A nanobody against a halobacterial output domain

The target was a halobacterial output domain-containing protein from Natronosalvus, possibly a single domain of the full protein. Its binding site was largely helical, with contributions from loops and a strand, and mixed acidic side chains with nonpolar ones.

Target sequence: MGSHYRPVDGESPTLAVVQAVATAAGRQPEDLEPLYDSIDGGALDGVLEGGGDVRVRFEFAGFDVDVTLEEVRLTERA

Starting nanobody (VHH): QVQLVESGGGLVQAGGSLRLSCAASESSSRIYEMGWFRQAPGPEREFVATITWDDGRTYYRNSVKGRFTISRDNAKNTVYLQMNNMKPEDTAVYYCAAIGRNARPPNDLGLYWGQGTQVTVSS

Predicted complex (target, then binder):
């Protein structure tokens, strides 16, 4: 059971999540299950970029995802 | 289904400019965000720049900010990457990429890739 951390380097929150999960799972981004089955990417980006210190948590691709404008944190689910 | 066709790669001297284009298929209404990754010799594709389709928000890898500009032409279902002041470290295969959005049940929404176009910056 592991935790994974990925800093954001200019990409959108949606893209940052997809990349972080693909890396943590050892898969290519195009091979992941659809992100939109777990969260609307437009809503995710809008909430985070709307100001304030916002943190969004949701489940995706076998991980608990915790994302801000600056980083993605992942915890493998049991 | 989304198909992406890239063009505009080539050889350029350091300090020079290139403009890449990527046209999306008629299914472009299923695209949330579109742009470019690149892969130098080595295993990983790296994010370069993206633009959201509906509202035009732009995102740039920190190392290309101020040198690269992404834009879109919604009427042509096309995104462009203007690359200025190019450096040898920009040498890579550039892949057009799209993140699908799905308000309709049947589709996956992962990344879609183009075929890649070589960009070489000579010193």
């Amino acid at each position: 059971m592991g935790s994974h951390y990925r800093p954001v380097d200019g990409e959108s929150p949606t893209l940052a999540v997809v990349q972080a999960v693909a890396t943590a799972a050892g898969r290519q981004p195009e091979d992941l299950e659809p992100l939109y089955d777990s969260i609307d990417g437009g809503a995710l980006d809008g909430v985070l970029e709307g100001g304030g210190d916002v943190r969004v948590r949701f489940e995706f691709a076998g991980f608990d995802v915790d994302v801000t404008l600056e980083e993605v944190r992942l915890t493998e689910r049991a | 289904q989304v198909q992406l066709v890239e063009s505009g790669g080539g050889l350029v001297q350091a300090g020079g400019s290139l403009r890449l284009s990527c046209a999306a298929s008629e299914s472009s209404s299923r695209i949330y965000e579109m742009g470019w990754f690149r892969q130098a010799p080595g295993p990983e594709r790296e994010f370069v720049a993206t633009i959201t389709w509906d509202d035009g928000r732009t995102y740039y890898r920190n190392s290309v900010k101020g040198r690269f500009t992404i834009s879109r032409d919604n009427a042509k279902n096309t995104v462009y990457l203007q690359m200025n002041n190019m450096k040898p470290e920009d040498t890579a295969v550039y892949y057009c990429a799209a993140i699908g959005r799905n308000a309709r049940p049947p589709n996956d929404l992962g990344l879609y890739w183009g075929q890649g176009t070589q960009v070489t910056v000579s010193s």

Residues are numbered sequentially along each chain, without an antibody numbering scheme. All structures and all shifts in binding were computed, and none was checked by experiment.

In the starting model, the binder's CDR1 residue Tyr32 lay against target Thr14, Gly41 and Gly42 and hydrogen-bonded to Asp45. Binder Glu33 bonded to target Ser12, close to the like charge of Asp45. In CDR2, Arg57 formed a salt bridge with target Glu49, while Tyr59 hydrogen-bonded to that glutamate and covered target Glu11 and Ser12. Framework Phe37 and Phe47 gathered around target Leu15 with CDR3 Ile99 and Leu111. Framework Arg61 and Asn62 held target Asp9, and framework Trp113 bonded to target Glu30. Each round modified the best design so far, called the parent.

Round 1 introduced Asp108→Gly, Leu109→Ile and Leu111→Arg in CDR3, and predicted affinity was essentially unchanged. Ile109 settled against target Leu15, Val18 and Pro29, whereas Arg111 gave up leucine's hold on Leu15 and Pro29, and Gly108 left target Pro34. Nonpolar contact gained at one position may have offset its loss at another. The starting design remained the parent.

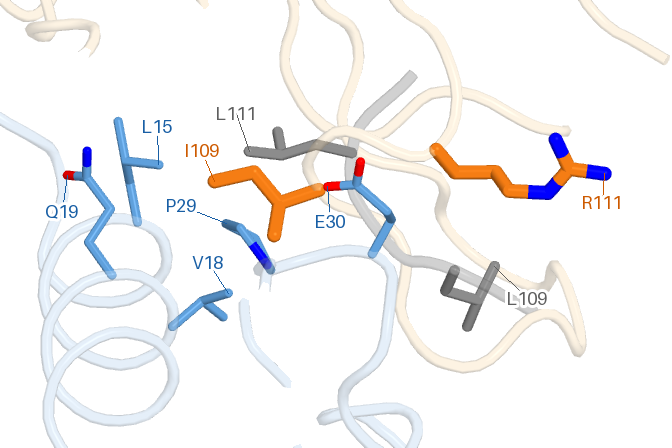
Leu109→Ile and Leu111→Arg near target Leu15, Val18 and Pro29, with the old binder overlaid on the new pose (old side chains gray, new ones orange, target residues blue). Here and below, any dashes link polar atoms that lie close in one sampled model; some don't hold up in repeat predictions, and the text doesn't count them.

Round 2 combined Arg57→Gly, Tyr59→Asn and Leu109→Asp, and ranked far worse. No reliable pose emerged. Plausibly, removing both CDR2 partners of target Glu49 while adding a carboxylate near an acidic surface cost too much.

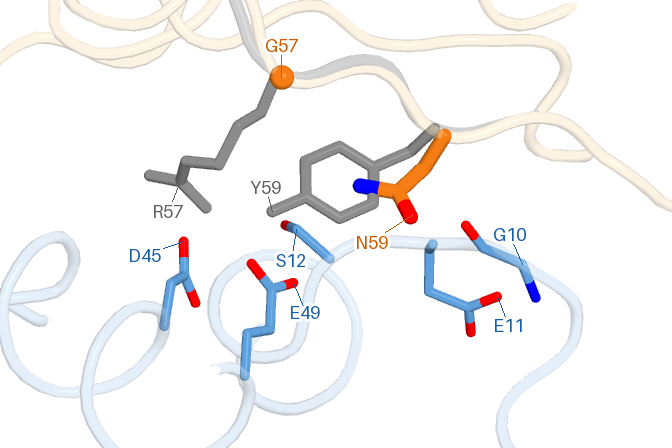
Tyr59→Asn and Arg57→Gly, placed on the parent's pose beside target Glu11, Ser12 and Glu49.

With Tyr59→Trp, Ile99→Leu, Asp108→Ser and Leu109→Lys in round 3, the modelled interface improved. The larger Trp59 reached target Pro13, though without tyrosine's hydrogen bond to Glu49. Leu99 kept target Thr14 but lost Leu15, Ser108 made no stable contact, and Lys109 only grazed target Glu30. Removing an acid and adding a base may have suited the negatively charged target, but no replacement was tested alone. This variant became the parent.

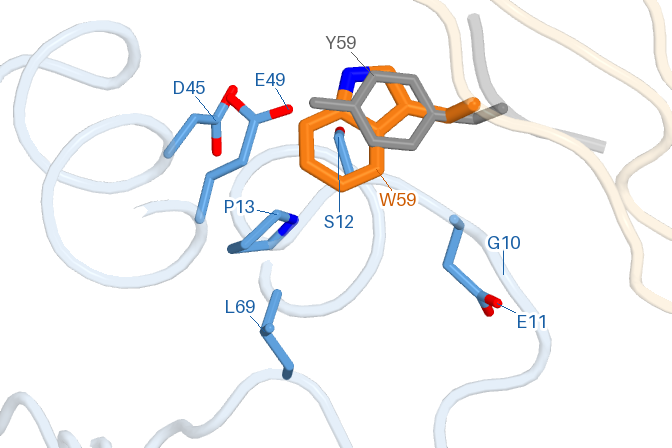
Tyr59→Trp beside target Glu11, Ser12, Pro13 and Glu49.

Round 4 joined Asp54→Arg to the reversions Trp59→Tyr, Leu99→Ile and Lys109→Leu, and computed binding went down sharply. Position 54 in CDR2 had no lasting contact before or after. Tyr59 regained its bond to target Glu49, Ile99 met target Leu15, and Leu109 met target Leu35. However, binder Arg57 switched from target Glu49 to Asp45, and binder Trp113 lost its bond to target Glu30. These indirect shifts may have contributed.

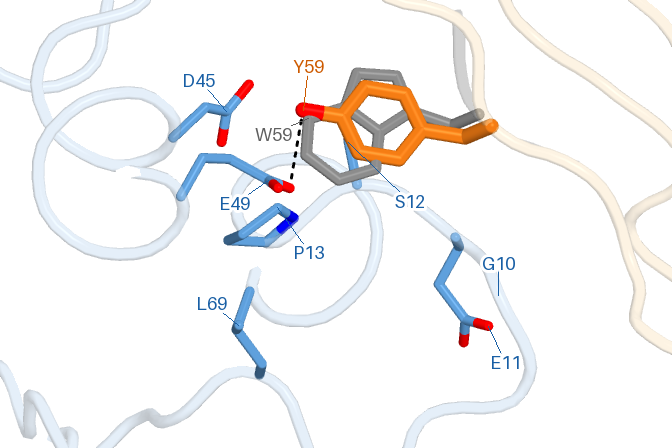
Trp59→Tyr with target Pro13, Asp45 and Glu49.

In round 5, Glu33→Arg, Arg57→His, Trp59→Lys and Arg101→Val gave a much lower predicted affinity. The complex could not be modelled with confidence. The old side chains had engaged target Ser12, Glu49 and Tyr36, and new positive charges apparently could not substitute for those specific contacts.

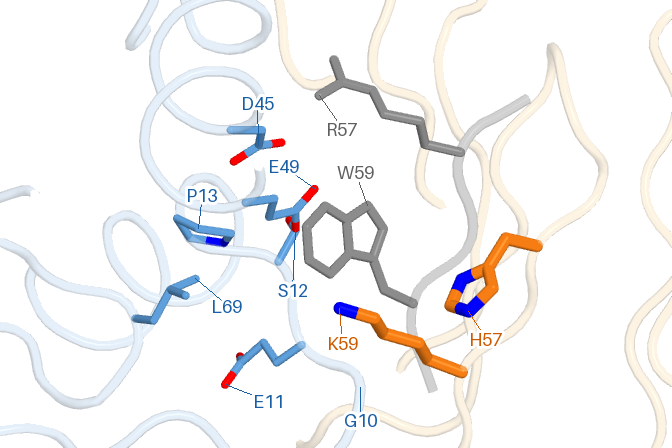
Trp59→Lys and Arg57→His near target Glu11, Asp45 and Glu49.

Round 6, with Trp59→Lys, Arg101→Ile and Ala103→Thr, also ranked far worse. Its placement was uncertain even with binder Glu33 and Arg57 retained. A flexible lysine probably replaced the flat ring over target Glu11 to Pro13 poorly, although the CDR3 replacements may share the blame.

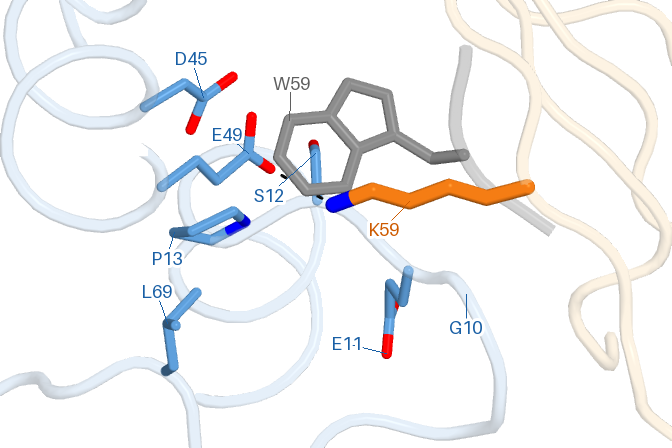
Trp59→Lys near target Glu11, Ser12 and Pro13.

Round 7 made Tyr32→Glu, Glu33→Asp and Leu99→Ile, and the modelled interface deteriorated greatly. The nanobody adopted another pose, with Glu32 lacking a steady partner, Asp33 near the like charge of target Asp40, and Ile99 on target Ala43. Losing the CDR1 hydrogen bonds and the ring over the target's glycines likely undid the original fit.

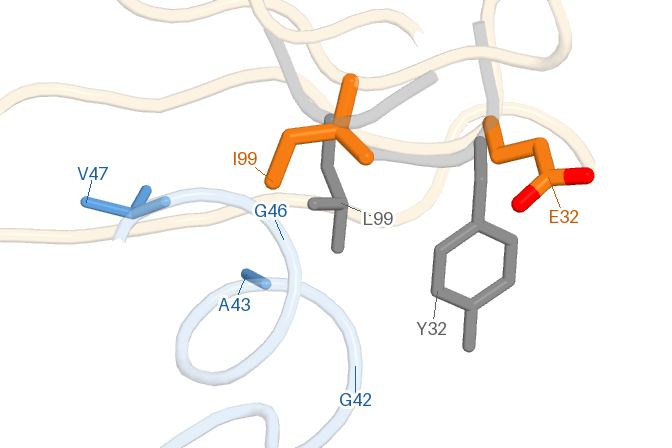
Tyr32→Glu and Leu99→Ile near target Gly42, Ala43 and Val47, with the old binder overlaid on the new pose.

Round 8 made Trp59→Tyr, Leu99→Ile and Leu111→Phe, and computed binding went up sharply. Tyr59 recovered its hydrogen bond to target Glu49, and Ile99 touched both target Thr14 and Leu15. Where Leu111 had rested on target Pro29 and Glu30, Phe111 lay against Val18 and Pro29, a nonpolar patch suited to an aromatic ring. Elsewhere, binder Asn102 formed a backbone hydrogen bond to target Tyr36, binder Ala103 leaned on that tyrosine, and binder Trp113 reached target Pro29. The same reversions had appeared in round 4, which suggests a role for Phe111 without isolating it. This variant became the parent.

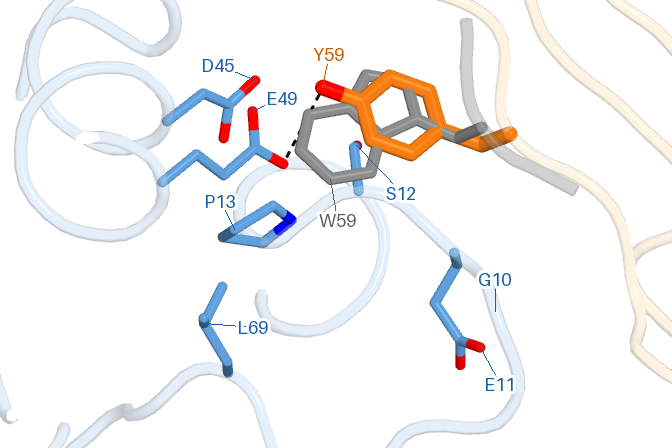
Trp59→Tyr beside target Glu11, Ser12 and Glu49.

After Glu33→Ile, Thr50→Lys, Asn102→Tyr and Phe111→Val in round 9, predicted affinity was far lower. No dependable pose was found. Isoleucine could not reproduce the side-chain bond to target Ser12, valine offered less reach than phenylalanine, and Lys50 in CDR2 may have brought a charge too near target Leu15.

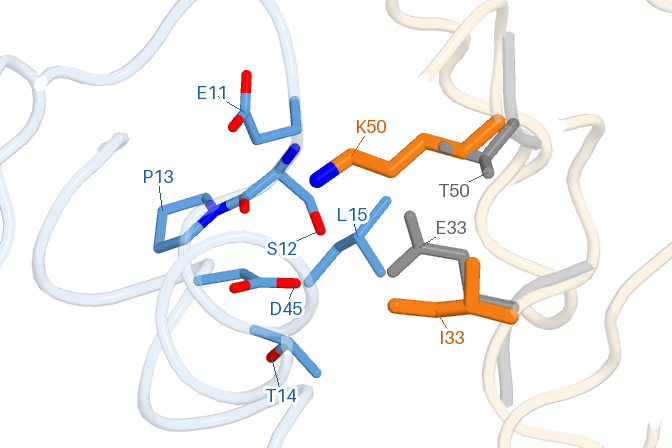
Glu33→Ile and Thr50→Lys, placed on the parent's pose near target Ser12, Thr14 and Leu15.

Round 10 tried Tyr32→Asp, Tyr59→Asp and Lys109→Ser, and ranked much worse. The binding mode was unresolved. Short carboxylates had replaced the rings bonded to target Asp45 and Glu49, probably turning attraction into repulsion.

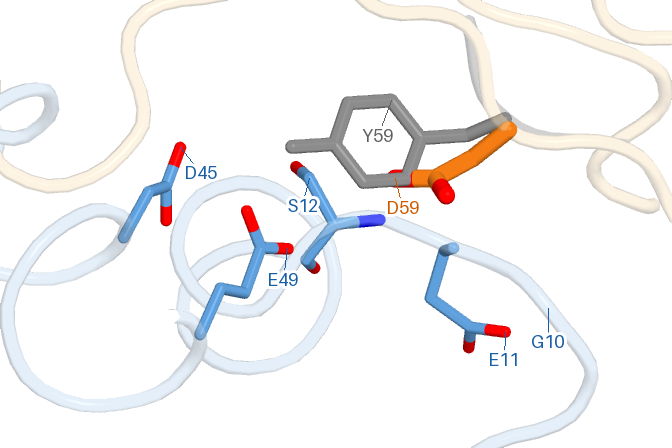
Tyr59→Asp, placed on the parent's pose near target Glu11 and Glu49.

Tyr32→Ser, Arg57→Asn and Gly110→Leu followed in round 11, and computed binding fell steeply. Leu110 found nonpolar contacts with target Val18, Leu32 and Leu35. Yet Ser32 touched only target Tyr36, Asn57 lost the salt bridge, and binder Asn102 and Ala103 released Tyr36. The added packing evidently did not cover these losses.

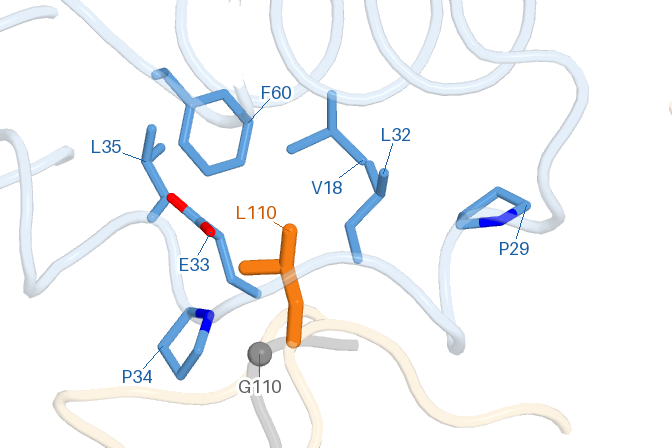
Gly110→Leu among target Val18, Leu32 and Leu35.

Round 12 brought Glu33→Met, Tyr59→Phe and Gly110→Ser, and the modelled interface deteriorated markedly. The pose changed, putting Met33 on target Asp40 and Ala43 and Phe59 on target Tyr36, Ile39 and Asp40, while Ser110 had no stable partner. The missing hydrogen bonds to target Ser12 and Glu49 may have helped set the parent's orientation.

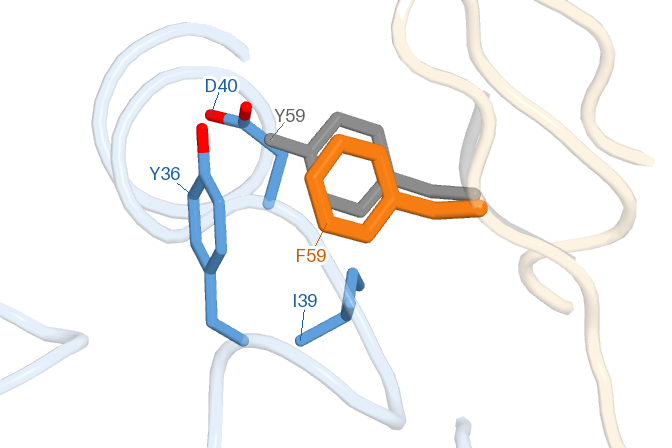
Tyr59→Phe by target Tyr36, Ile39 and Asp40, with the old binder overlaid on the new pose.

In round 13, Arg57→His, Asn102→Phe and Phe111→Met lowered predicted affinity. The shorter, mostly neutral His57 only brushed target Glu49, and Phe102 lost the backbone bond to target Tyr36. Met111 kept target Pro29 but exchanged Val18 for Leu15, so it preserved some nonpolar contact, perhaps limiting the damage.

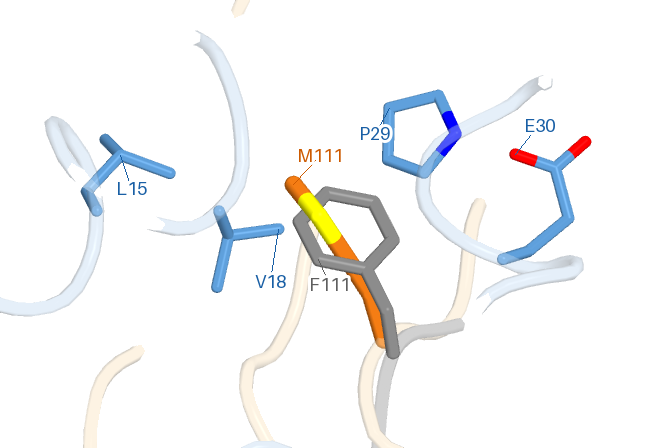
Phe111→Met against target Leu15, Val18 and Pro29.

Round 14 carried Ala103→Met, Lys109→Tyr and Phe111→Leu, and ranked far worse. Binder positions 102, 103 and 109 all lost their contacts with target Tyr36, and Leu111 retained target Pro29 without Val18. Bulkier residues at 103 and 109 may have disturbed the loop's close approach.

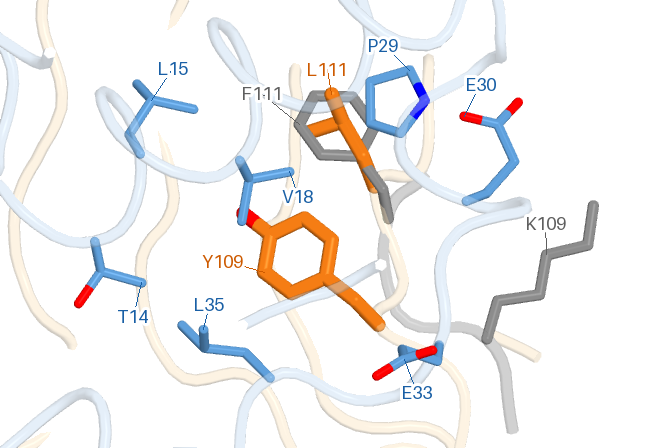
Lys109→Tyr and Phe111→Leu near target Val18, Pro29 and Glu30, with the old binder overlaid on the new pose.

With Tyr32→Ser, Arg101→Asn and Phe111→Tyr in round 15, computed binding dropped heavily. Tyr111 covered target Leu15, Val18, Pro29 and Glu30, so the patch still accommodated a ring. Ser32 and Asn101, however, had no steady partners, binder Ile99 left target Thr14, and binder Asn102 lost its bond to target Tyr36. Since Arg101 had scarcely touched the target, removing Tyr32 seemed the likelier cause.

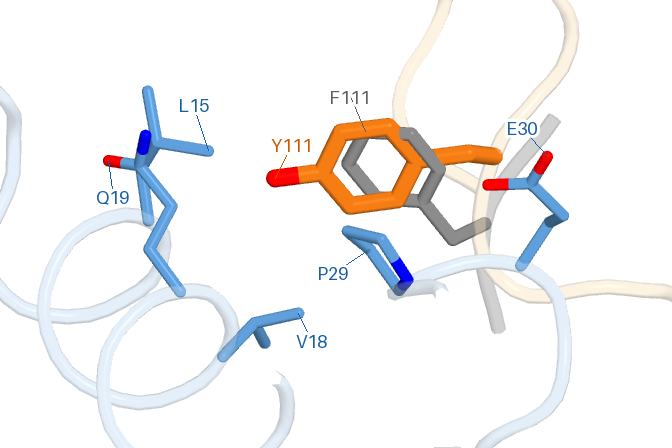
Phe111→Tyr against target Leu15, Val18, Pro29 and Glu30.

Round 16 tested Tyr32→Trp, Arg101→Lys and Asn102→Leu, and predicted affinity was much lower. Trp32 kept the target's glycines and Asp45 but lost Thr14, while Lys101 remained peripheral. Leu102 lacked the backbone bond to target Tyr36, binder Ala103 left that residue, and binder Phe111 left target Val18. Several modest losses apparently added up.

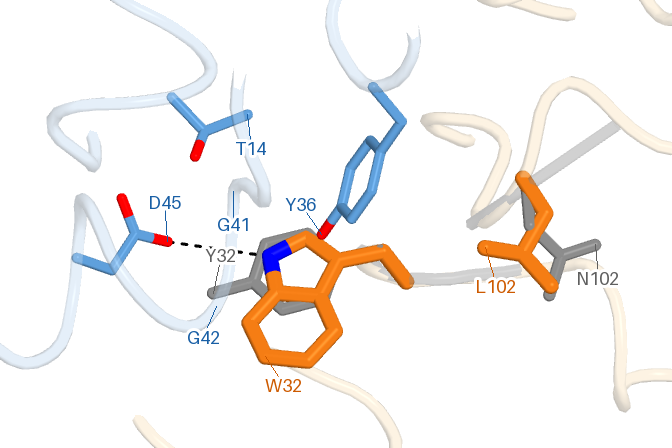
Tyr32→Trp and Asn102→Leu near target Thr14, Tyr36 and Asp45.

Round 17 introduced Asn102→Ser, Arg104→Ser and Gly110→Ser, and ranked worse. Ser110 gained contact with target Pro34, but Ser102 lost the backbone bond to target Tyr36. Position 104 had no lasting contact in either form, although removing its positive charge may have weakened long-range attraction.

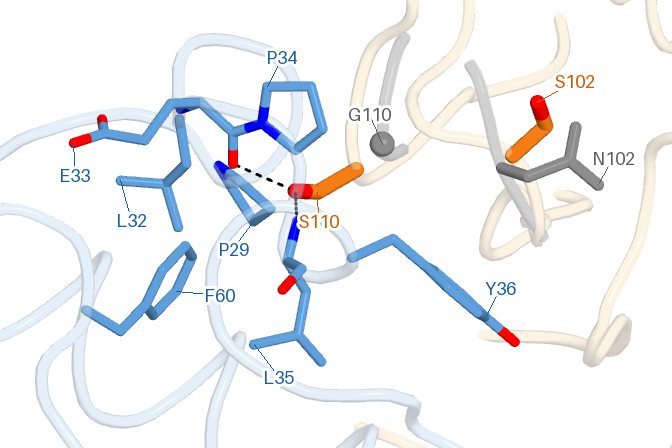
Gly110→Ser and Asn102→Ser near target Pro34 and Tyr36.

The best design was that of round 8, which carried Asp108→Ser, Leu109→Lys and Leu111→Phe relative to the start. It ranked far better than the starting nanobody, and its interface was predicted with confidence.

Final sequence: QVQLVESGGGLVQAGGSLRLSCAASESSSRIYEMGWFRQAPGPEREFVATITWDDGRTYYRNSVKGRFTISRDNAKNTVYLQMNNMKPEDTAVYYCAAIGRNARPPNSKGFYWGQGTQVTVSS

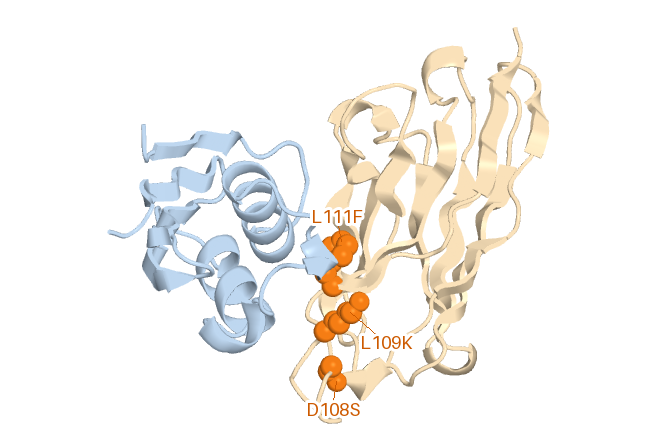
The whole final complex, with the target pale blue, the binder pale orange, and side chains that differ from the start as orange spheres.

The predictions favored a binder that met this acidic target with well-placed polar groups: Tyr32 over target Thr14 and the helical glycines with a bond to Asp45, Glu33 at target Ser12, and Arg57 with Tyr59 at target Glu49. Tryptophan was also accommodated at 59. They favored nonpolar cover for target Leu15 from binder Phe37, Phe47 and Ile99, and phenylalanine at 111 against target Val18 and Pro29. The framework contacts with target Asp9 and Glu30 were retained but never tested by replacement.

In CDR3, the preferred loop held target Tyr36 through a small Ala103 and backbone hydrogen bonds from Asn102, Ser108 and Lys109, and kept Gly110. Because replacements always came in groups, these individual preferences remain inferences. The predictions disfavored small or charged residues in place of the tyrosines at 32 and 59, loss of Glu33 or Arg57, replacement of Asn102, and extra bulk or positive charge gained at the expense of established contacts.